The target is a HotDog ACOT-type domain-containing protein.

Target sequence: MSTPPVAPLDRSETTFRFLAEPSSVNFGGKVHGGALMKWIDETAYACSAVWSGRYCVTVSVGNIRFRRPILVGNLVELRARVVATGRTSMHIHVSVQAGDPKGGELLQTTDCLVVMVAVNENGHPVQVPAFVPQTDEQKRLARYAMDVKEALDAIVELKPEEVAQGKV

Starting minibinder sequence: MMEYYINRLEEILRELRNGGDVEEQFRKYVKAQKEFHSWLQSVDGIDQALLREFRQLALAVAAELAERR

Every structure and outcome here is a computer prediction, with nothing measured in an assay.

Problem. The starting design is the first reference. Its loop residue G45 grazes target N122, G123 and H124, and its terminal R69 hydrogen-bonds to target N63. What do G45H and R69D do together?

Solution. Predicted binding is reduced. H45 gains a hydrogen bond to the backbone of target N122, but D69 holds no lasting contact. The loss at the terminus may outweigh the gain in the loop.

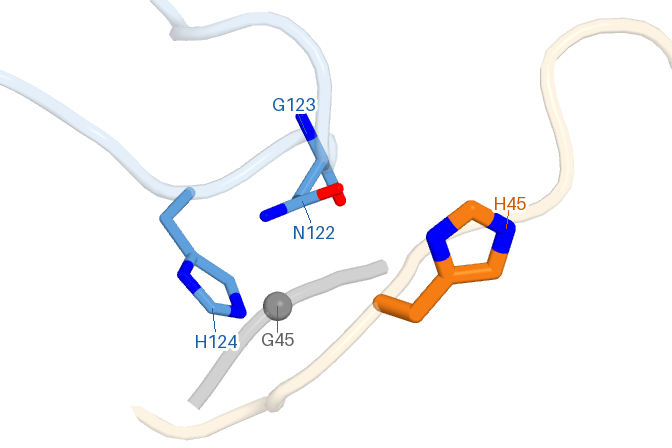
G45H beside target N122, G123 and H124, with the old residue gray, the new one orange and the target blue. The close-ups each come from a single predicted structure, whose polar contacts are dashed; the text follows the consensus of the predictions, so the two can differ.

Problem. Binder R27, in helix 2, rests against target I155. How does R27M fare?

Solution. The candidate ranks worse. M27 keeps the contact with target I155 and adds K159, so the contacts do not explain the decline.

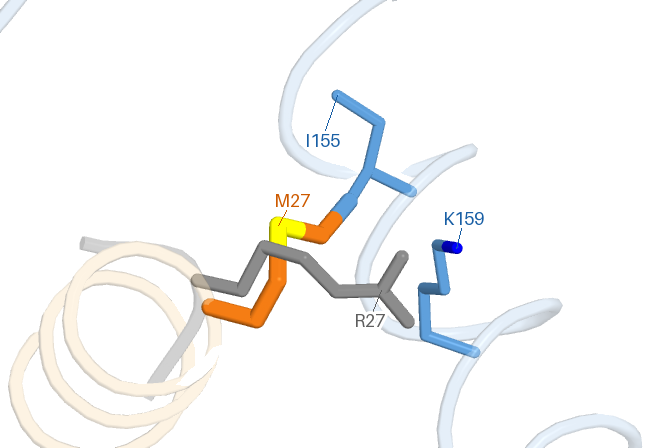
R27M with target I155 and K159.

Problem. In helix 3, binder L51 touches target V57, and binder L59 touches target D41. What follows from L51I with L59M?

Solution. Predicted binding falls sharply, and the binder can no longer be placed with confidence. Both edits keep hydrophobic character, which suggests that shape matters at one or both sites.

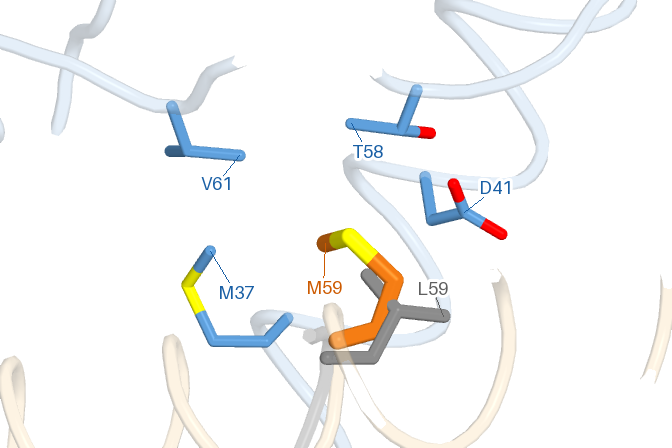
L59M among target M37, D41, T58 and V61.

Problem. Binder F36, in helix 2, lies against target V59, while binder R69 bonds to target N63. What is the effect of F36N with R69F?

Solution. The predicted effect is strongly negative, with no reliable docking. Asparagine may leave a hydrophobic patch uncovered, and a phenylalanine side chain cannot replace arginine's hydrogen bond. Either edit could be responsible.

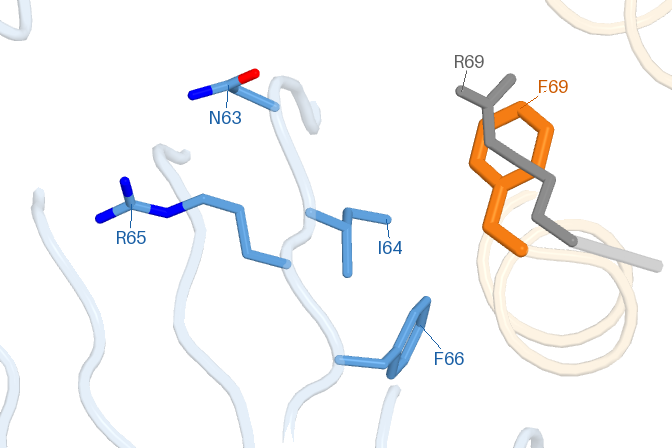
R69F near target N63, I64, R65 and F66.

Problem. Binder G45 skirts the target loop at N122 to H124, and binder R69 reaches target N63. How does G45T with R69D compare with the reference?

Solution. It ranks far worse, and its placement is uncertain. Only position 45 separates it from the first candidate, so threonine is less tolerated than histidine alongside D69. Its branching close to the backbone may strain the loop.

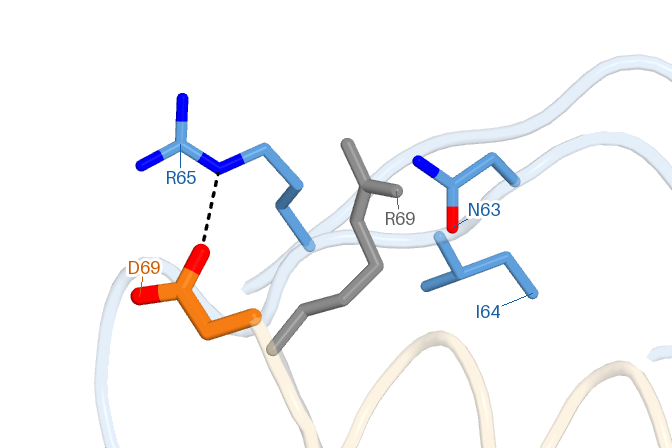
R69D near target N63, I64 and R65.

Problem. Binder F26, in helix 2, contacts target N63 and L152. What does the larger ring of F26W do?

Solution. Predicted binding is about unchanged, and the reference keeps F26. Tryptophan retains target L152 and exchanges N63 for I155, apparently an even trade.

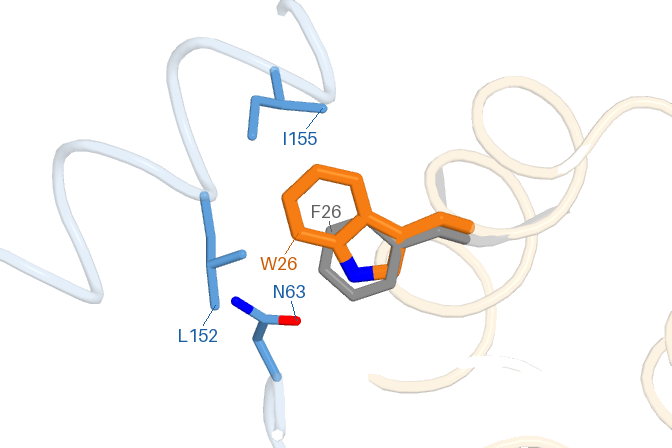
F26W with target N63, L152 and I155.

Problem. Binder K34, in helix 2, forms a salt bridge with target D153 and touches V156. Binder R52, in helix 3, brushes target Y55. What happens with K34E and R52M?

Solution. The predicted effect is negative. E34 still touches target V156 but sets a negative charge beside D153, and M52 has no consistent partner. Turning attraction into repulsion is the likely cost, although the edits are not separated.

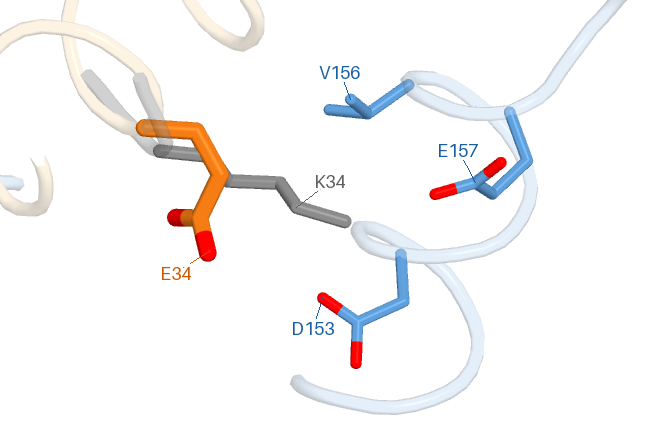
K34E facing target D153, V156 and E157.

Problem. Binder R55, in helix 3, makes a salt bridge with target D41. Does R55K, which keeps the charge, make a difference?

Solution. Predicted binding is improved, and this candidate becomes the reference. K55 preserves the bridge and also nestles against target D41 and T58. Elsewhere, binder Q33 gains a hydrogen bond to target S60, and binder L59 meets target M37. The slimmer lysine probably lets the helix settle more snugly.

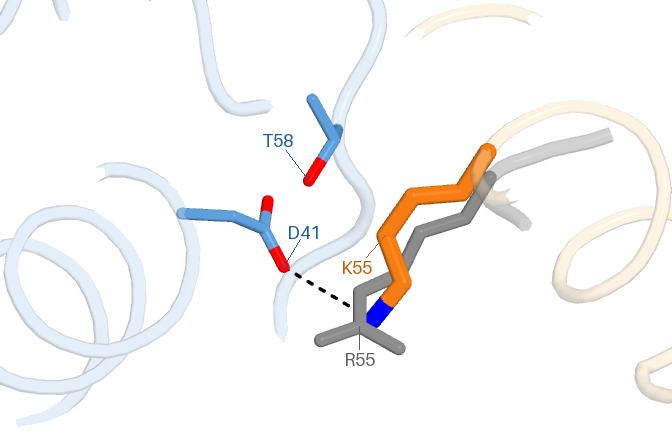
R55K with target D41 and T58.

Problem. On helix 3, binder L51 contacts target V57, while binder F54 only skims target T58 and V59. How do L51F and F54Y fare together?

Solution. The candidate ranks better, and both edits join the reference. F51 spans target V57 and T58, Y54 remains in light contact, and the bond from binder Q33 to target S60 disappears. Broader coverage of the target strand by F51 is a plausible reason, but neither edit is tested alone.

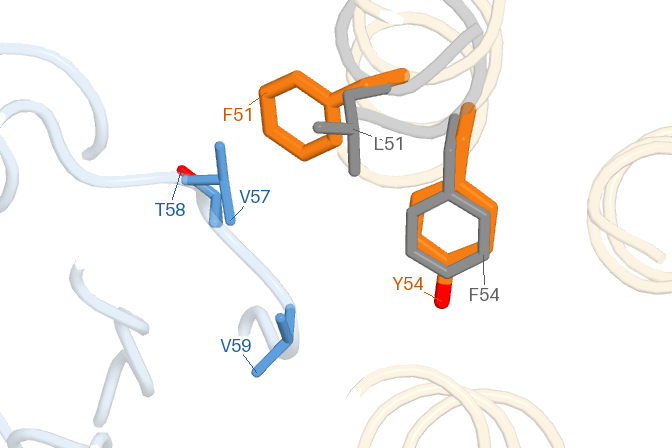
L51F and F54Y along target V57, T58 and V59.

Problem. Binder R27 leans on target I155, and the side chain of binder I46, in the loop, lightly meets target V57 and G123. What comes of R27E with I46R?

Solution. Predicted binding is greatly reduced, with no dependable bound arrangement to inspect. Both replacements of R27 so far accompany a decline, so that arginine may matter, though a long charged residue at 46 could also disturb the loop.

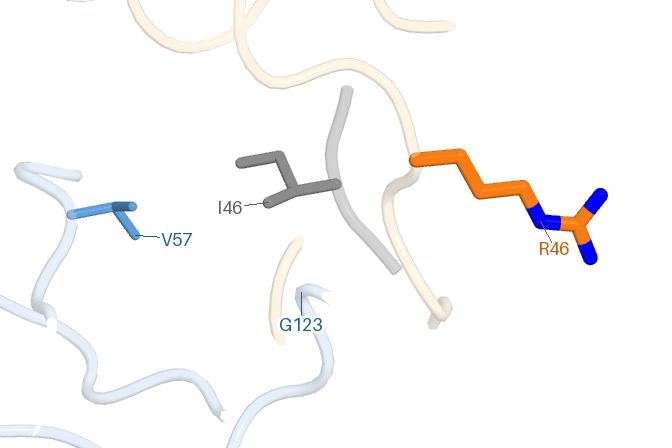
I46R near target V57 and G123, with the candidate laid onto the reference's pose.

Problem. Binder V43, in the loop, has no regular target partner, and binder Q48, in helix 3, now hydrogen-bonds to target Y55. What do V43A and Q48R do?

Solution. The predicted effect is positive, and the reference takes both edits. R48 lies against target Y55, and A43 just reaches target H124. Binder Y54 now presses on target V59 and hydrogen-bonds to its backbone, while binder F51 and A63 lose their packing with target T58 and G33, respectively. The gain may reflect arginine's fit against an aromatic ring, the newly engaged Y54, or both.

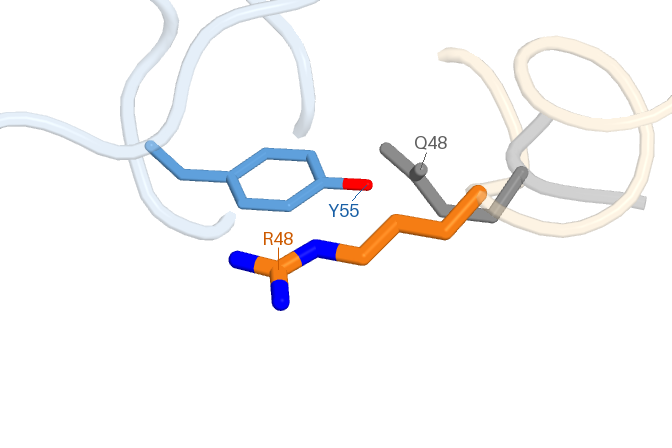
Q48R beside target Y55.

Problem. Binder D44, in the loop, grazes target H124, and binder Y54 holds target V59 through packing and a hydrogen bond. Where does D44R with Y54H rank?

Solution. It ranks far worse. The binder adopts a different pose, with R44 brushing target L9 and H54 making no stable contact. Histidine may be too short to do tyrosine's job, though the charge reversal at 44 could also drive the shift.

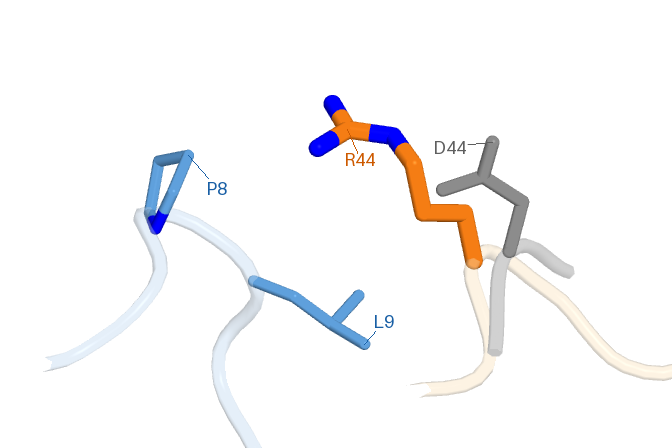
D44R near target P8 and L9, with the reference binder laid onto the candidate's pose.

Problem. Binder F36 covers target V59, and binder A63, in helix 3, sits at the edge of target G33, G34 and M37. What results from F36D with A63L?

Solution. Predicted binding drops steeply, and no trustworthy pose emerges. As with F36N, a polar residue probably suits target V59 poorly. Leucine might also crowd the target's glycines, so the cause remains unresolved.

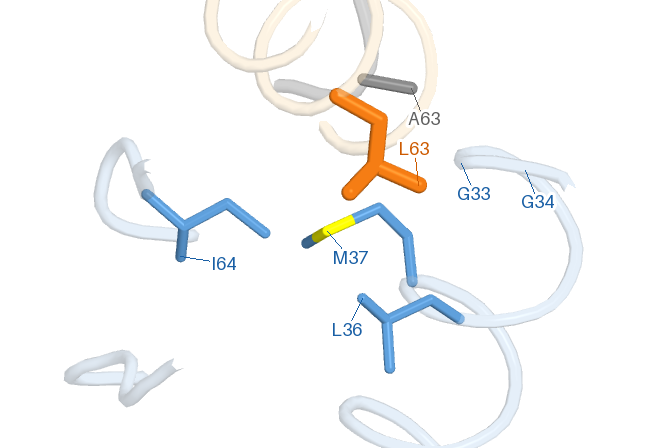
A63L near target G33, G34, L36, M37 and I64, with the candidate laid onto the reference's pose.

Problem. Binder M1, at the start of the chain, makes no persistent target contact. What does M1G do?

Solution. Predicted binding is essentially unchanged, and the edit is not kept. G1 also finds no partner, as expected for a position outside the interface.

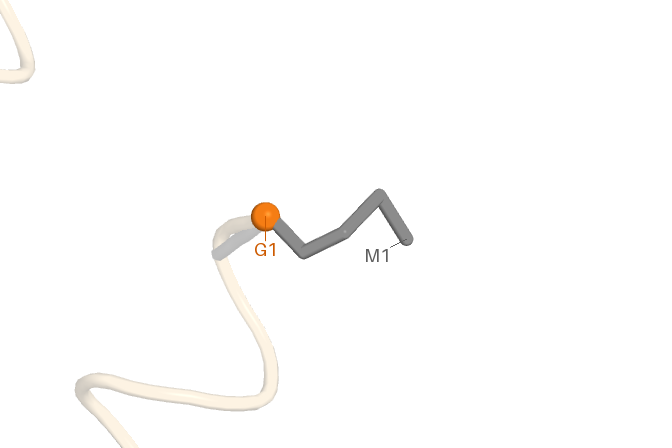
M1G, with no target residue close enough to draw.

Problem. Binder L40, in helix 2, touches target V117, while binder R69 now sits near the like charge of target R65. How does L40V with R69S fare?

Solution. It ranks about level, so the reference stands. V40 meets target V59 instead, and S69 has no steady partner. Binder D44 gains a hydrogen bond to target H124, and binder I46 gains packing and a backbone hydrogen bond with target G123. However, binder F26 loses target N63, and binder Y54 loses both links to target V59. The changes appear to cancel.

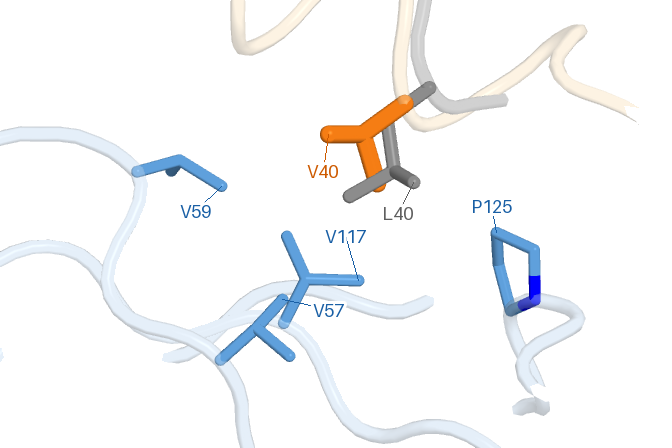
L40V among target V57, V59, V117 and P125.

Problem. In helix 2, binder V30 fits against target L152 and V156, and binder K34 pairs with target D153. What is the effect of V30I with K34W?

Solution. Predicted binding is reduced. W34 spreads over target K149, L152 and V156 but cannot form the salt bridge. I30 keeps only target L152, and binder L59 loses target V61. The extra bulk seemingly fails to repay these losses.

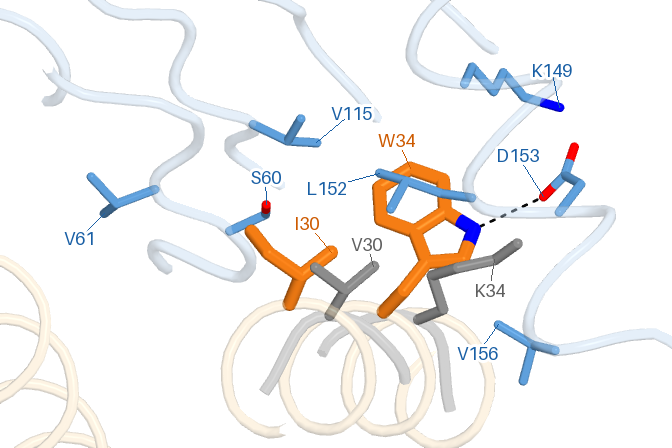
K34W and V30I with target residues including K149, L152, D153 and V156.

Problem. Binder K34 bridges to target D153, and binder I46 faintly touches target N122 and G123. What about K34V with I46K?

Solution. This candidate ranks worse. K46 rests against target G123, but V34 makes no lasting contact, and binder F26 loses target N63. Every candidate replacing K34 declines, which points to the salt bridge, although each carries a second edit.

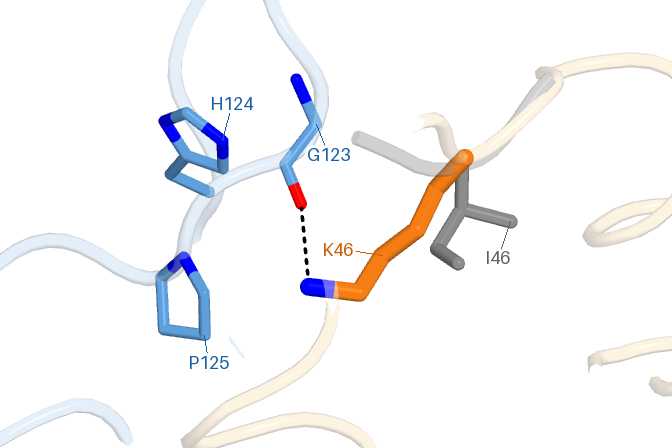
I46K beside target G123, H124 and P125.

The best design carries V43A, Q48R, L51F, F54Y and R55K. It ranks far better than the start, and its interface is predicted with confidence.

Final sequence: MMEYYINRLEEILRELRNGGDVEEQFRKYVKAQKEFHSWLQSADGIDRALFREYKQLALAVAAELAERR

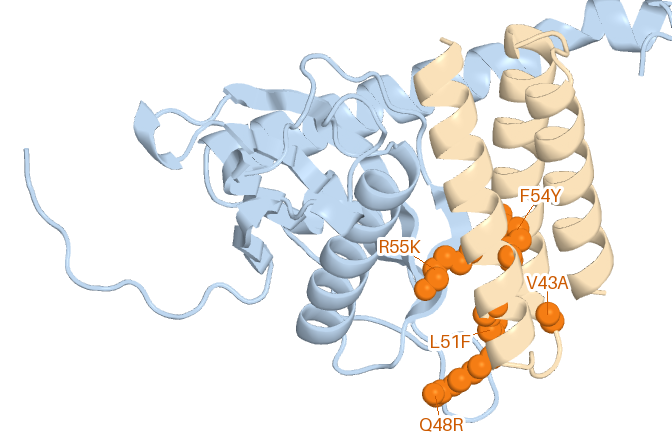
The whole final complex, with the target pale blue, the binder pale orange and the side chains that differ from the start as orange spheres.

The predictions favor a binder that covers the target strand from V57 to V61 with aromatic side chains and hydrogen-bonds to its backbone. Binder F51 covers target V57, binder F36, H37 and Y54 gather around target V59, and binder Y29, Q33 and Y54 supply the hydrogen bonds. Hydrophobic residues extend this surface: binder F26 and V30 meet target L152, binder L40 meets target V117, binder L59 and A62 meet target M37, and binder A66 meets target I64.

They also favor lysines at binder positions 34 and 55, opposite target D153 and D41, with R55K the only gain traced to a single edit. Arginine appears to suit binder positions 27 and 48, against target I155 and Y55. The predictions argue against an acid facing target D153 and against methionine at binder position 27. With less certainty, because the edits come in pairs, they also disfavor small polar residues at binder position 36, threonine at 45, histidine at 54, leucine at 63, and L51I combined with L59M.